Scientist: The target is a carboxypeptidase regulatory-like domain-containing protein from Planctomycetia.

Target sequence: MTLVGVRDKVGLGPILLVALLLGCSGDTGPQRYRVSGTVTHQGTPVPIGTIQFTPDASQGNSGPPAFSDIKDGKYDTDVTGKGFIGGPHIVAVDAFSGQNIDPDLLPSGKPLLLGYQKAFDLPKNQDVTLDLELTAK

Starting minibinder: SEEEKERLAERLKKVLMANLDLTPEIRDKFIEIMVEYYMMVKNGEEPPPKPAEYLVEEEGPPGLSDEEKRQMILLLEILFPNLAKMAQ

Modelled complex:
Amino acid sequence: MTLVGVRDKVGLGPILLVALLLGCSGDTGPQRYRVSGTVTHQGTPVPIGTIQFTPDASQGNSGPPAFSDIKDGKYDTDVTGKGFIGGPHIVAVDAFSGQNIDPDLLPSGKPLLLGYQKAFDLPKNQDVTLDLELTAK
Amino acid sequence: SEEEKERLAERLKKVLMANLDLTPEIRDKFIEIMVEYYMMVKNGEEPPPKPAEYLVEEEGPPGLSDEEKRQMILLLEILFPNLAKMAQ
């Protein structure tokens, strides 16, 4: 079937395919960079958790958050998340024991520390390693 | 059903014993209230608000520090929504 046939009978099908392909090339968001590192609580690797990097609006920054899962005290936004764009951020961590799990009631185990936050100034235009020691509250 | 409630109660007992230091009397009261909450959600009834805070403040161990209460509430604030999810 030629391009002429497309206009005659099934113009939506091929046009939709071309539009979808062009839509994929239309992602013009800023470059994201990888952040990775370790997370400890009271000197011990955090077994399970989440880490999120939110641009700090109070410092004039904006944009999408970066995030990753934490597993065995390690995180990497390229493995289980999305990278950062740079500038001032608020880092937020939720940490769990990974012990005495019940699949439905307590899937990550007892919380160790929830709602940890700290300000960091992330570099522009490069990947970074950032290690965190969560302070007990 | 009564069989369902007993299975849930036993499952909650294991979770509470593994994660909290409660006397058997207080633990059993926690379980009773948590099973009741589950049954209310399952039956389409509106459960009471802030069940974790209620449990710790009104039925929890006497003499807890503010930090101990906060830690217990944090755990229960995970458990209650998961109970509701299981009921649906």

Colleague: All structures and binding outcomes here are computed, not measured.

Scientist: What happens with L12E and N19L in the binder's first helix?

Colleague: The candidate is predicted to bind far worse than the starting design, which stays the baseline. Binder L12 originally rests against target L105, and binder N19 makes a backbone hydrogen bond to target K110. With both mutations, the model finds no reliable placement. A carboxylate beside a leucine is a plausible cost, but the two effects can't be separated.

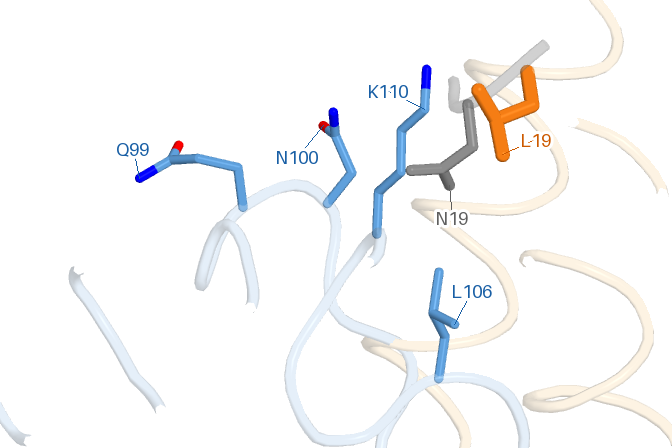
N19L overlaid on the earlier pose, with the old side chain gray, the new one orange, and target Q99, N100, L106 and K110 blue. Dashes in these pictures mark polar contacts in a single prediction; a bond that most other predictions lack is treated as absent in the text.

Scientist: And N82Q, in helix 4?

Colleague: Predicted affinity increases, and this becomes the baseline. Binder N82 hydrogen bonds to the backbone of target D104 and L105; the longer glutamine loses those bonds but still touches L105. Elsewhere, binder R70 gains a hydrogen bond to the target's G115 backbone, binder A18 replaces N19 in bonding to target K110, and binder I78 leaves target L106 and P111. The benefit may come from that rearrangement more than from glutamine's own contacts.

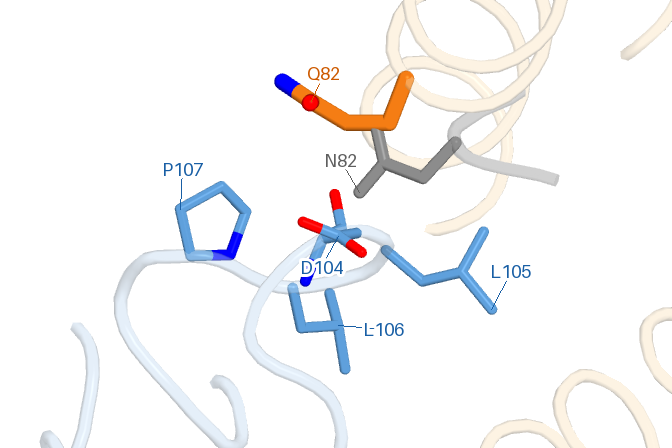
N82Q beside target D104, L105, L106 and P107.

Scientist: How about V15D with L74I?

Colleague: That pair is much less likely to bind, by the model, and is dropped. In helix 1, V15 lies against target D102 and L105, so aspartate puts one negative charge near another. In helix 4, L74 sits against target L114, which isoleucine only grazes. Repulsion and looser packing could both contribute.

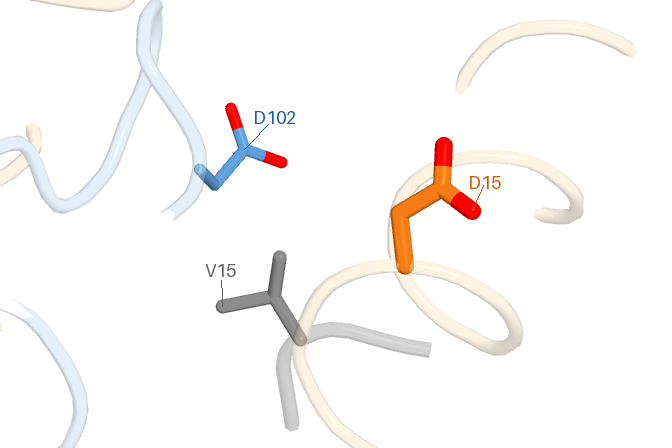
V15D near target D102, with the old binder overlaid on the new pose.

Scientist: What do L74A and I78V do together?

Colleague: Predicted affinity decreases, so the baseline stands. Both helix 4 side chains shrink but stay in contact. A74 keeps target L114 and adds P111, while V78 keeps target F96 and trades L114 for L106 and P111. The hydrogen bonds from binder A18 and R70 disappear, though binder N19 gains one to target N100. Smaller side chains may fill this hydrophobic patch less well.

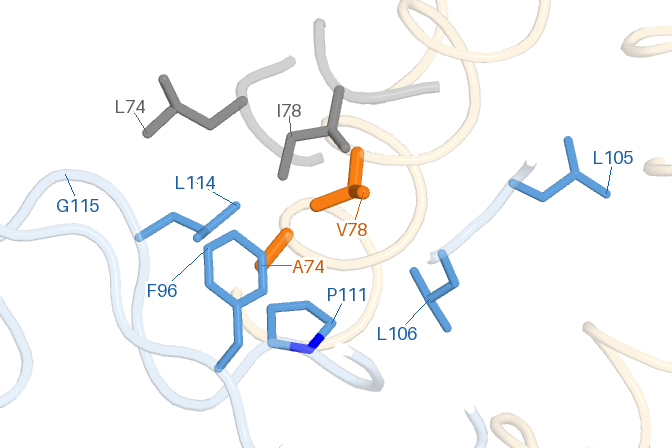
I78V and L74A with target F96, L105, L106, P111, L114 and G115.

Scientist: And L74F with Q82L?

Colleague: This candidate is predicted to bind far worse, and neither mutation stays. In the baseline, binder L74 meets target L114 and binder Q82 meets target L105. Both replacements are hydrophobic, yet no dependable complex emerges. The ring may be too bulky, or position 82 may need a polar group, but there are no trustworthy new contacts to check.

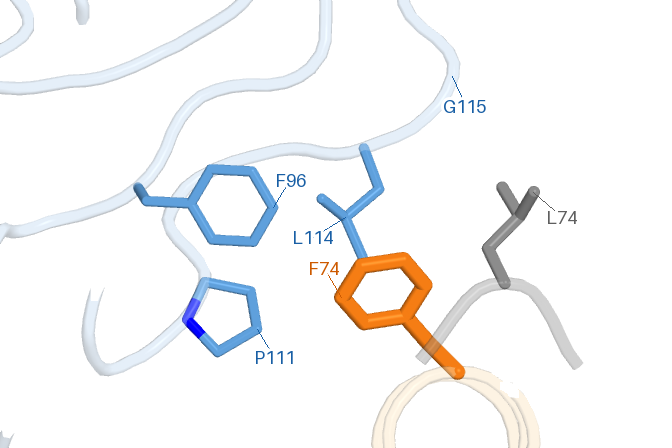
L74F among target F96, P111, L114 and G115.

Scientist: What about N19F and L83D?

Colleague: Binding becomes much less likely, by the model, so both are discarded. Binder N19 only brushes target L106, K110 and P111, whereas L83, in helix 4, leans on target L105. The new complex is too uncertain to read. Putting a charge against L105 is probably costly, though the phenylalanine could also matter.

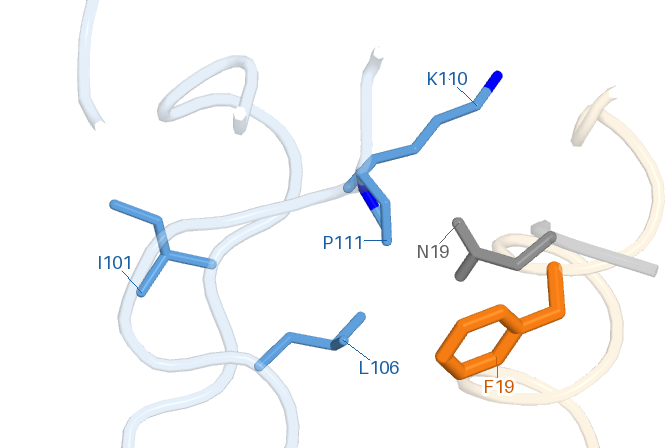
N19F with target I101, L106, K110 and P111.

Scientist: How does L79D with Q82R fare?

Colleague: Predicted affinity falls sharply, and the baseline is unchanged. Both original helix 4 residues touch target L105, and the model cannot settle on a binding position once they are replaced. Two charged groups likely make poor surroundings for that leucine, although neither is tested alone.

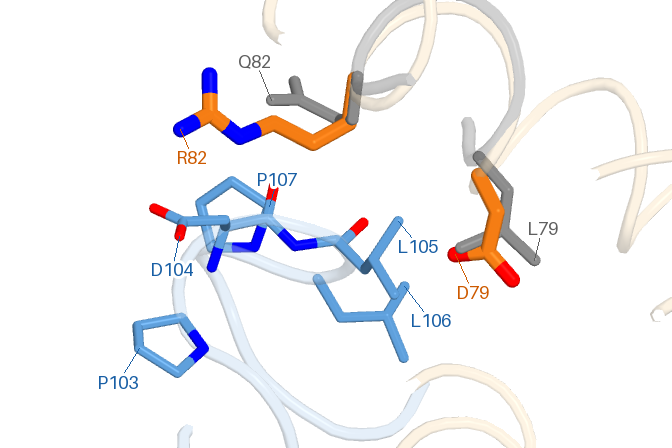
Q82R and L79D overlaid on the earlier pose, near target P103, D104, L105, L106 and P107.

Scientist: And R70K with L75F, also in helix 4?

Colleague: The candidate is predicted to bind about as well as the baseline and isn't adopted. Lysine loses arginine's hydrogen bond to the target's G115 backbone and finds no lasting partner. Phenylalanine keeps leucine's contact with target P111 and adds L106. A loss and a gain might cancel, or both might be minor.

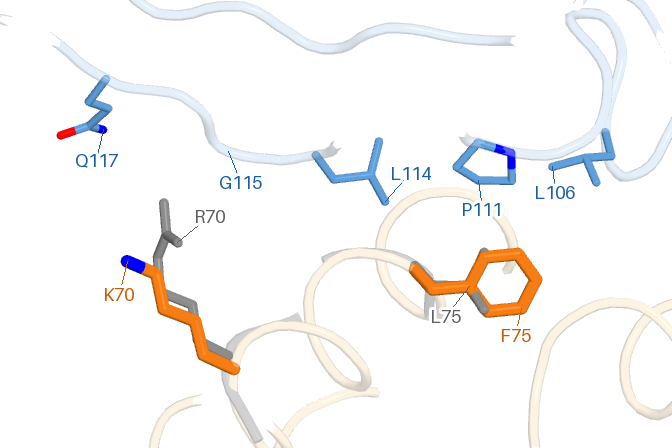
L75F and R70K with target L106, P111, L114, G115 and Q117.

Scientist: What does L83Q do alone?

Colleague: It is predicted to bind far worse, so leucine stays. Binder L83 contacts target L105, and with glutamine there is no credible docked arrangement. This single mutation suggests that the position needs a hydrophobic side chain, since even an uncharged polar one is poorly tolerated.

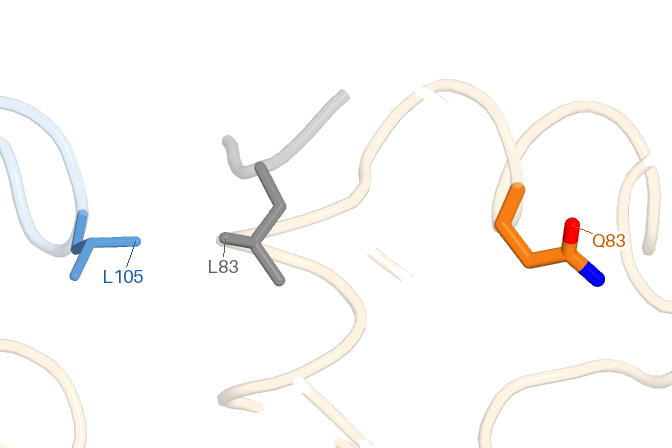
L83Q overlaid on the earlier pose beside target L105.

Scientist: How about A18I and R70D?

Colleague: Predicted affinity decreases steeply, and the pair is rejected. Binder I18 touches target N100, but alanine's backbone bond to target K110 is gone. Binder D70 loses arginine's hold on target G115, and its neighbor Q71 loses a hydrogen bond to the target's L114 backbone. Either the added bulk or the charge reversal could be unsettling these bonds.

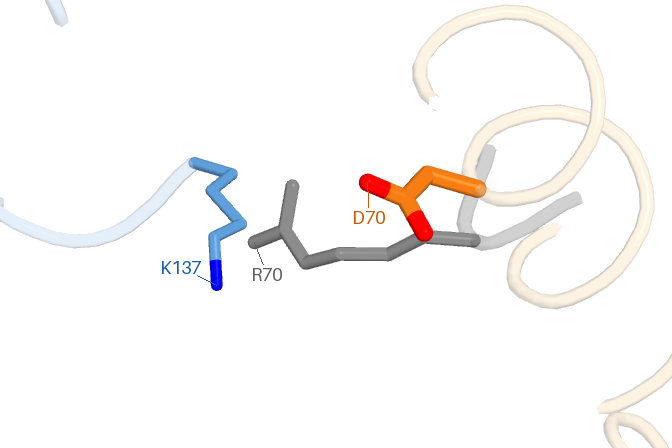
R70D and target K137, with the old binder overlaid on the new pose.

Scientist: And E67W?

Colleague: Predicted affinity is essentially unchanged, so the baseline keeps glutamate. This helix 4 residue only skims target K137, while tryptophan lies against both A136 and K137. Extra contact at this apparent edge of the interface seems to add little.

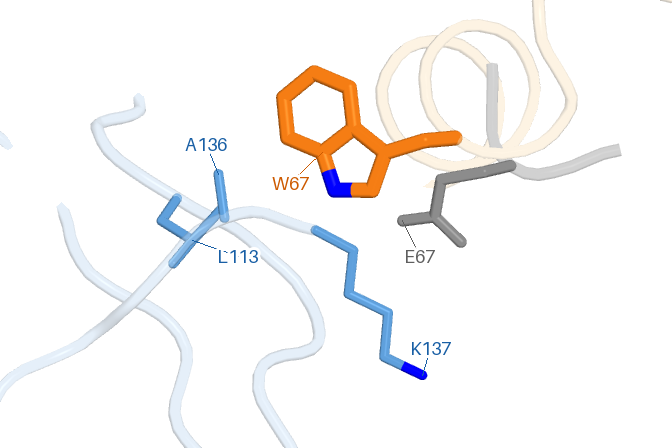
E67W near target L113, A136 and K137.

Scientist: What about V15W?

Colleague: By the model, it is far less likely to bind, and valine stays. Tryptophan reaches target L106 in place of valine's partners, D102 and L105. Binder A18 also loses its bond to target K110, and binder L75 leaves target P111. The large ring probably cannot fit where valine does.

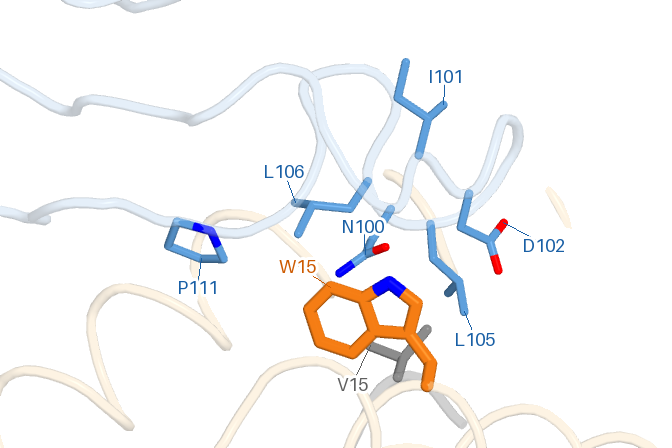
V15W with target N100, I101, D102, L105, L106 and P111.

Scientist: How does L75Y compare with the baseline?

Colleague: It is predicted to bind much worse and is set aside. Tyrosine retains target P111 and adds L114, but binder Q71 loses its bond to that leucine's backbone. Packing also disappears between binder V15 and target L105, and between binder R70 and target G115. Phenylalanine is tolerated here alongside R70K, so the trouble may be tyrosine's hydroxyl in nonpolar surroundings.

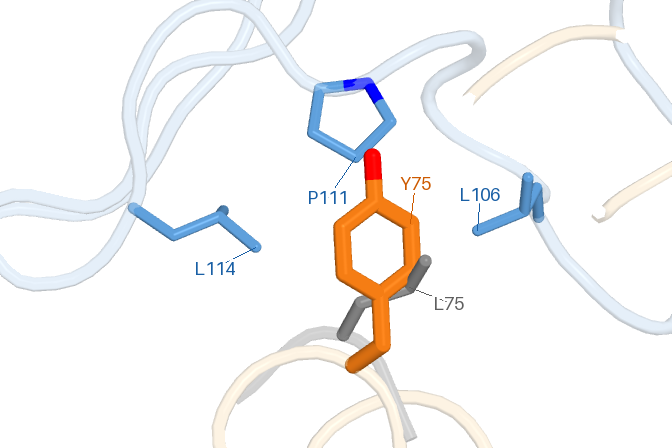
L75Y beside target L106, P111 and L114.

Scientist: And R11K with V15G?

Colleague: There is a large decrease in predicted affinity, so neither carries forward. Binder R11 forms salt bridges with target D102 and D104 and touches L105; lysine keeps the charge but scarcely reaches D104. Glycine loses valine's contacts, and binder L12 separates from target L105. Arginine's broad tip may span the two aspartates better, and glycine may also destabilize helix 1.

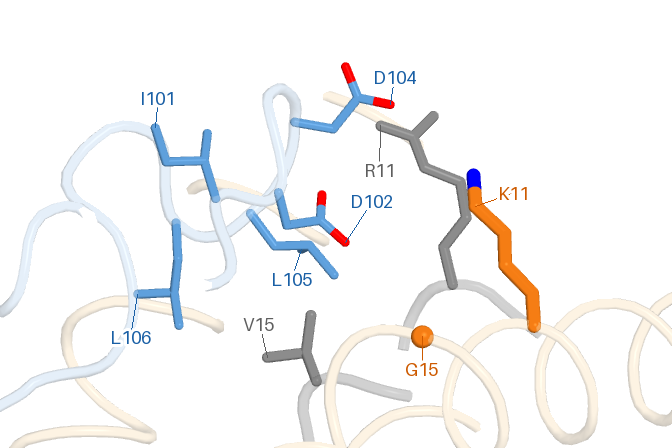
R11K and V15G with target I101, D102, D104, L105 and L106.

Scientist: What happens with L79A?

Colleague: The candidate is much less likely to bind, by the model, and the baseline holds. Binder L79 presses against target L105, which alanine hardly reaches. Binder V15 also loses L105, and binder R70 loses its hydrogen bond, despite some new contacts elsewhere. Being nonpolar seems insufficient here without leucine's reach.

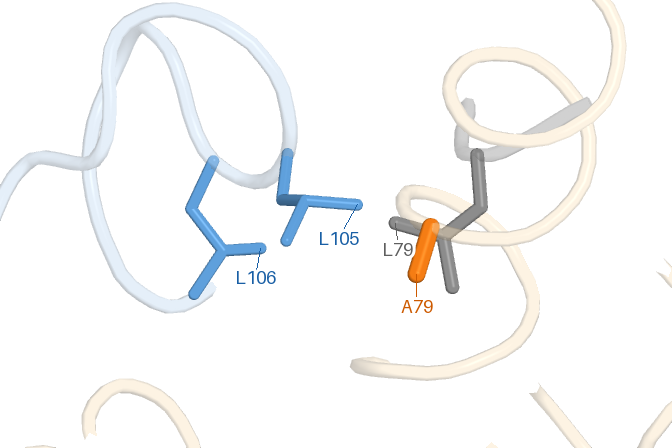
L79A beside target L105 and L106.

Scientist: What about P62K and P81A?

Colleague: This candidate is predicted to bind better and becomes the baseline. Neither binder position, 62 in a loop or 81 in helix 4, has a persistent target contact before or after, and binder A18 loses its bond to target K110. The contacts don't explain the gain. Replacing a proline might regularize helix 4, but neither mutation is isolated.

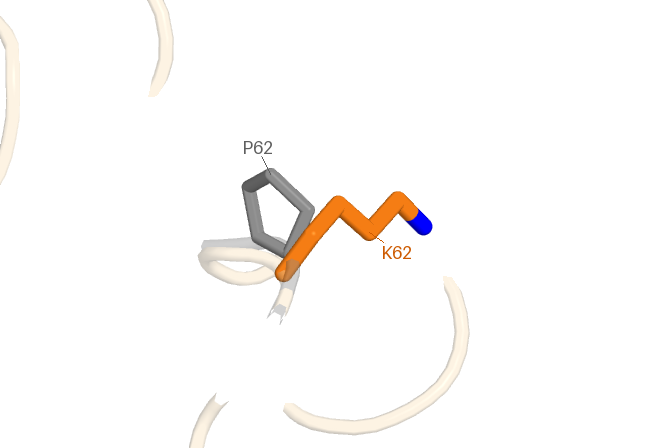
P62K with the old binder overlaid on the new pose and no target residue close enough to draw.

Scientist: And M17E with Q82N?

Colleague: Predicted affinity increases, and both join the baseline. Position 17, in helix 1, makes no sustained target contact with either side chain. Restoring binder N82 recovers the hydrogen bonds to the backbone of target D104 and L105 while keeping the L105 packing. That looks helpful, but the opposite mutation is favored in the starting design. The proline replacements may alter the preference, or M17E may supply the gain.

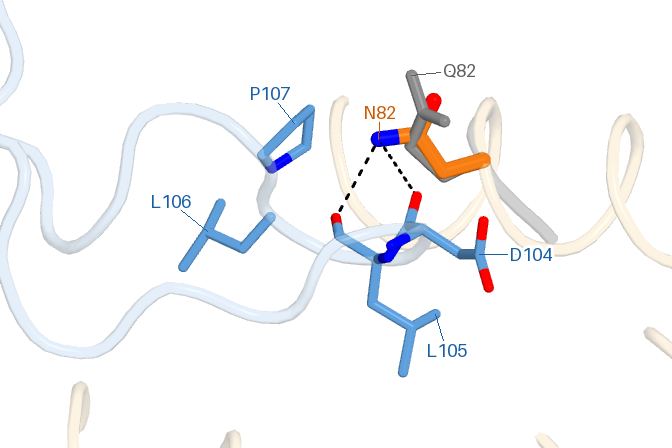
Q82N with target D104, L105, L106 and P107.

Scientist: What does I33M do?

Colleague: The candidate is about equally likely to bind, by the model, so it isn't kept. Neither side chain at this helix 2 position engages the target, which fits the neutral result, although binder R70 loses its packing against target G115.

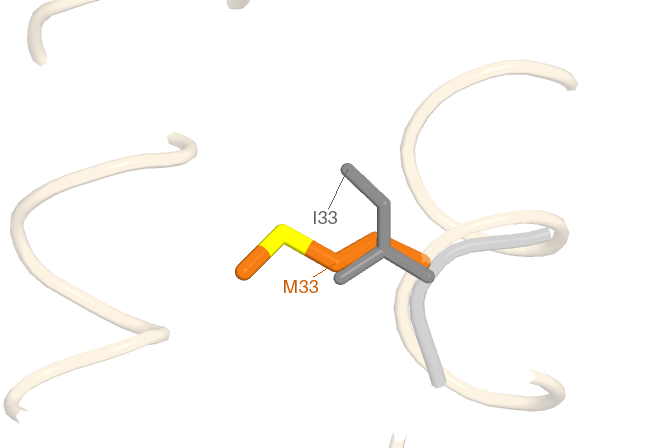
I33M, with no target residue near enough to show.

Scientist: Which design is best overall?

Colleague: The one carrying M17E, P62K and P81A, with position 82 back at asparagine. It is predicted to bind far better than the start, with a confidently modelled interface, although none of those mutated residues steadily touches the target.

Final sequence: SEEEKERLAERLKKVLEANLDLTPEIRDKFIEIMVEYYMMVKNGEEPPPKPAEYLVEEEGPKGLSDEEKRQMILLLEILFANLAKMAQ

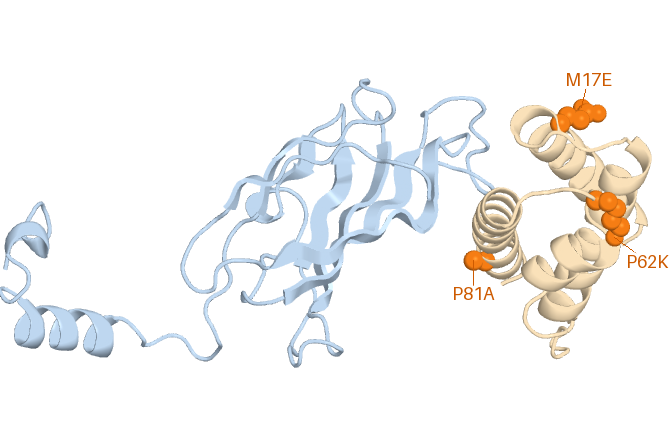
The final complex, with the target pale blue, the binder pale orange and side chains differing from the start as orange spheres.

Scientist: So what does this target want from a binder?

Colleague: The predictions favor hydrophobic side chains from helices 1 and 4 around the target's loop residues L105 and L106. Binder L12, V15, L79, L83 and M86 supply them, with the clearest evidence for leucine at 79 and 83 and compact valine at 15. Beside them, binder R11 pairs with target D102 and D104, and an amide suits position 82, where asparagine can bond to the loop's backbone.

Binder L74, L75 and I78 extend the nonpolar surface over target L114, P111 and F96. Hydrogen bonds join binder A18 to target N100, and binder R70 and Q71 to the backbone of target G115 and L114, though the R70 bond may be dispensable.

The predictions disfavor glutamine at 83, alanine at 79, tryptophan at 15 and tyrosine at 75. Paired mutations also caution against acidic residues facing target L105 or D102, and against shrinking binder 74 and 78 together. They favor preserving this contact surface while exploring positions outside it, including prolines.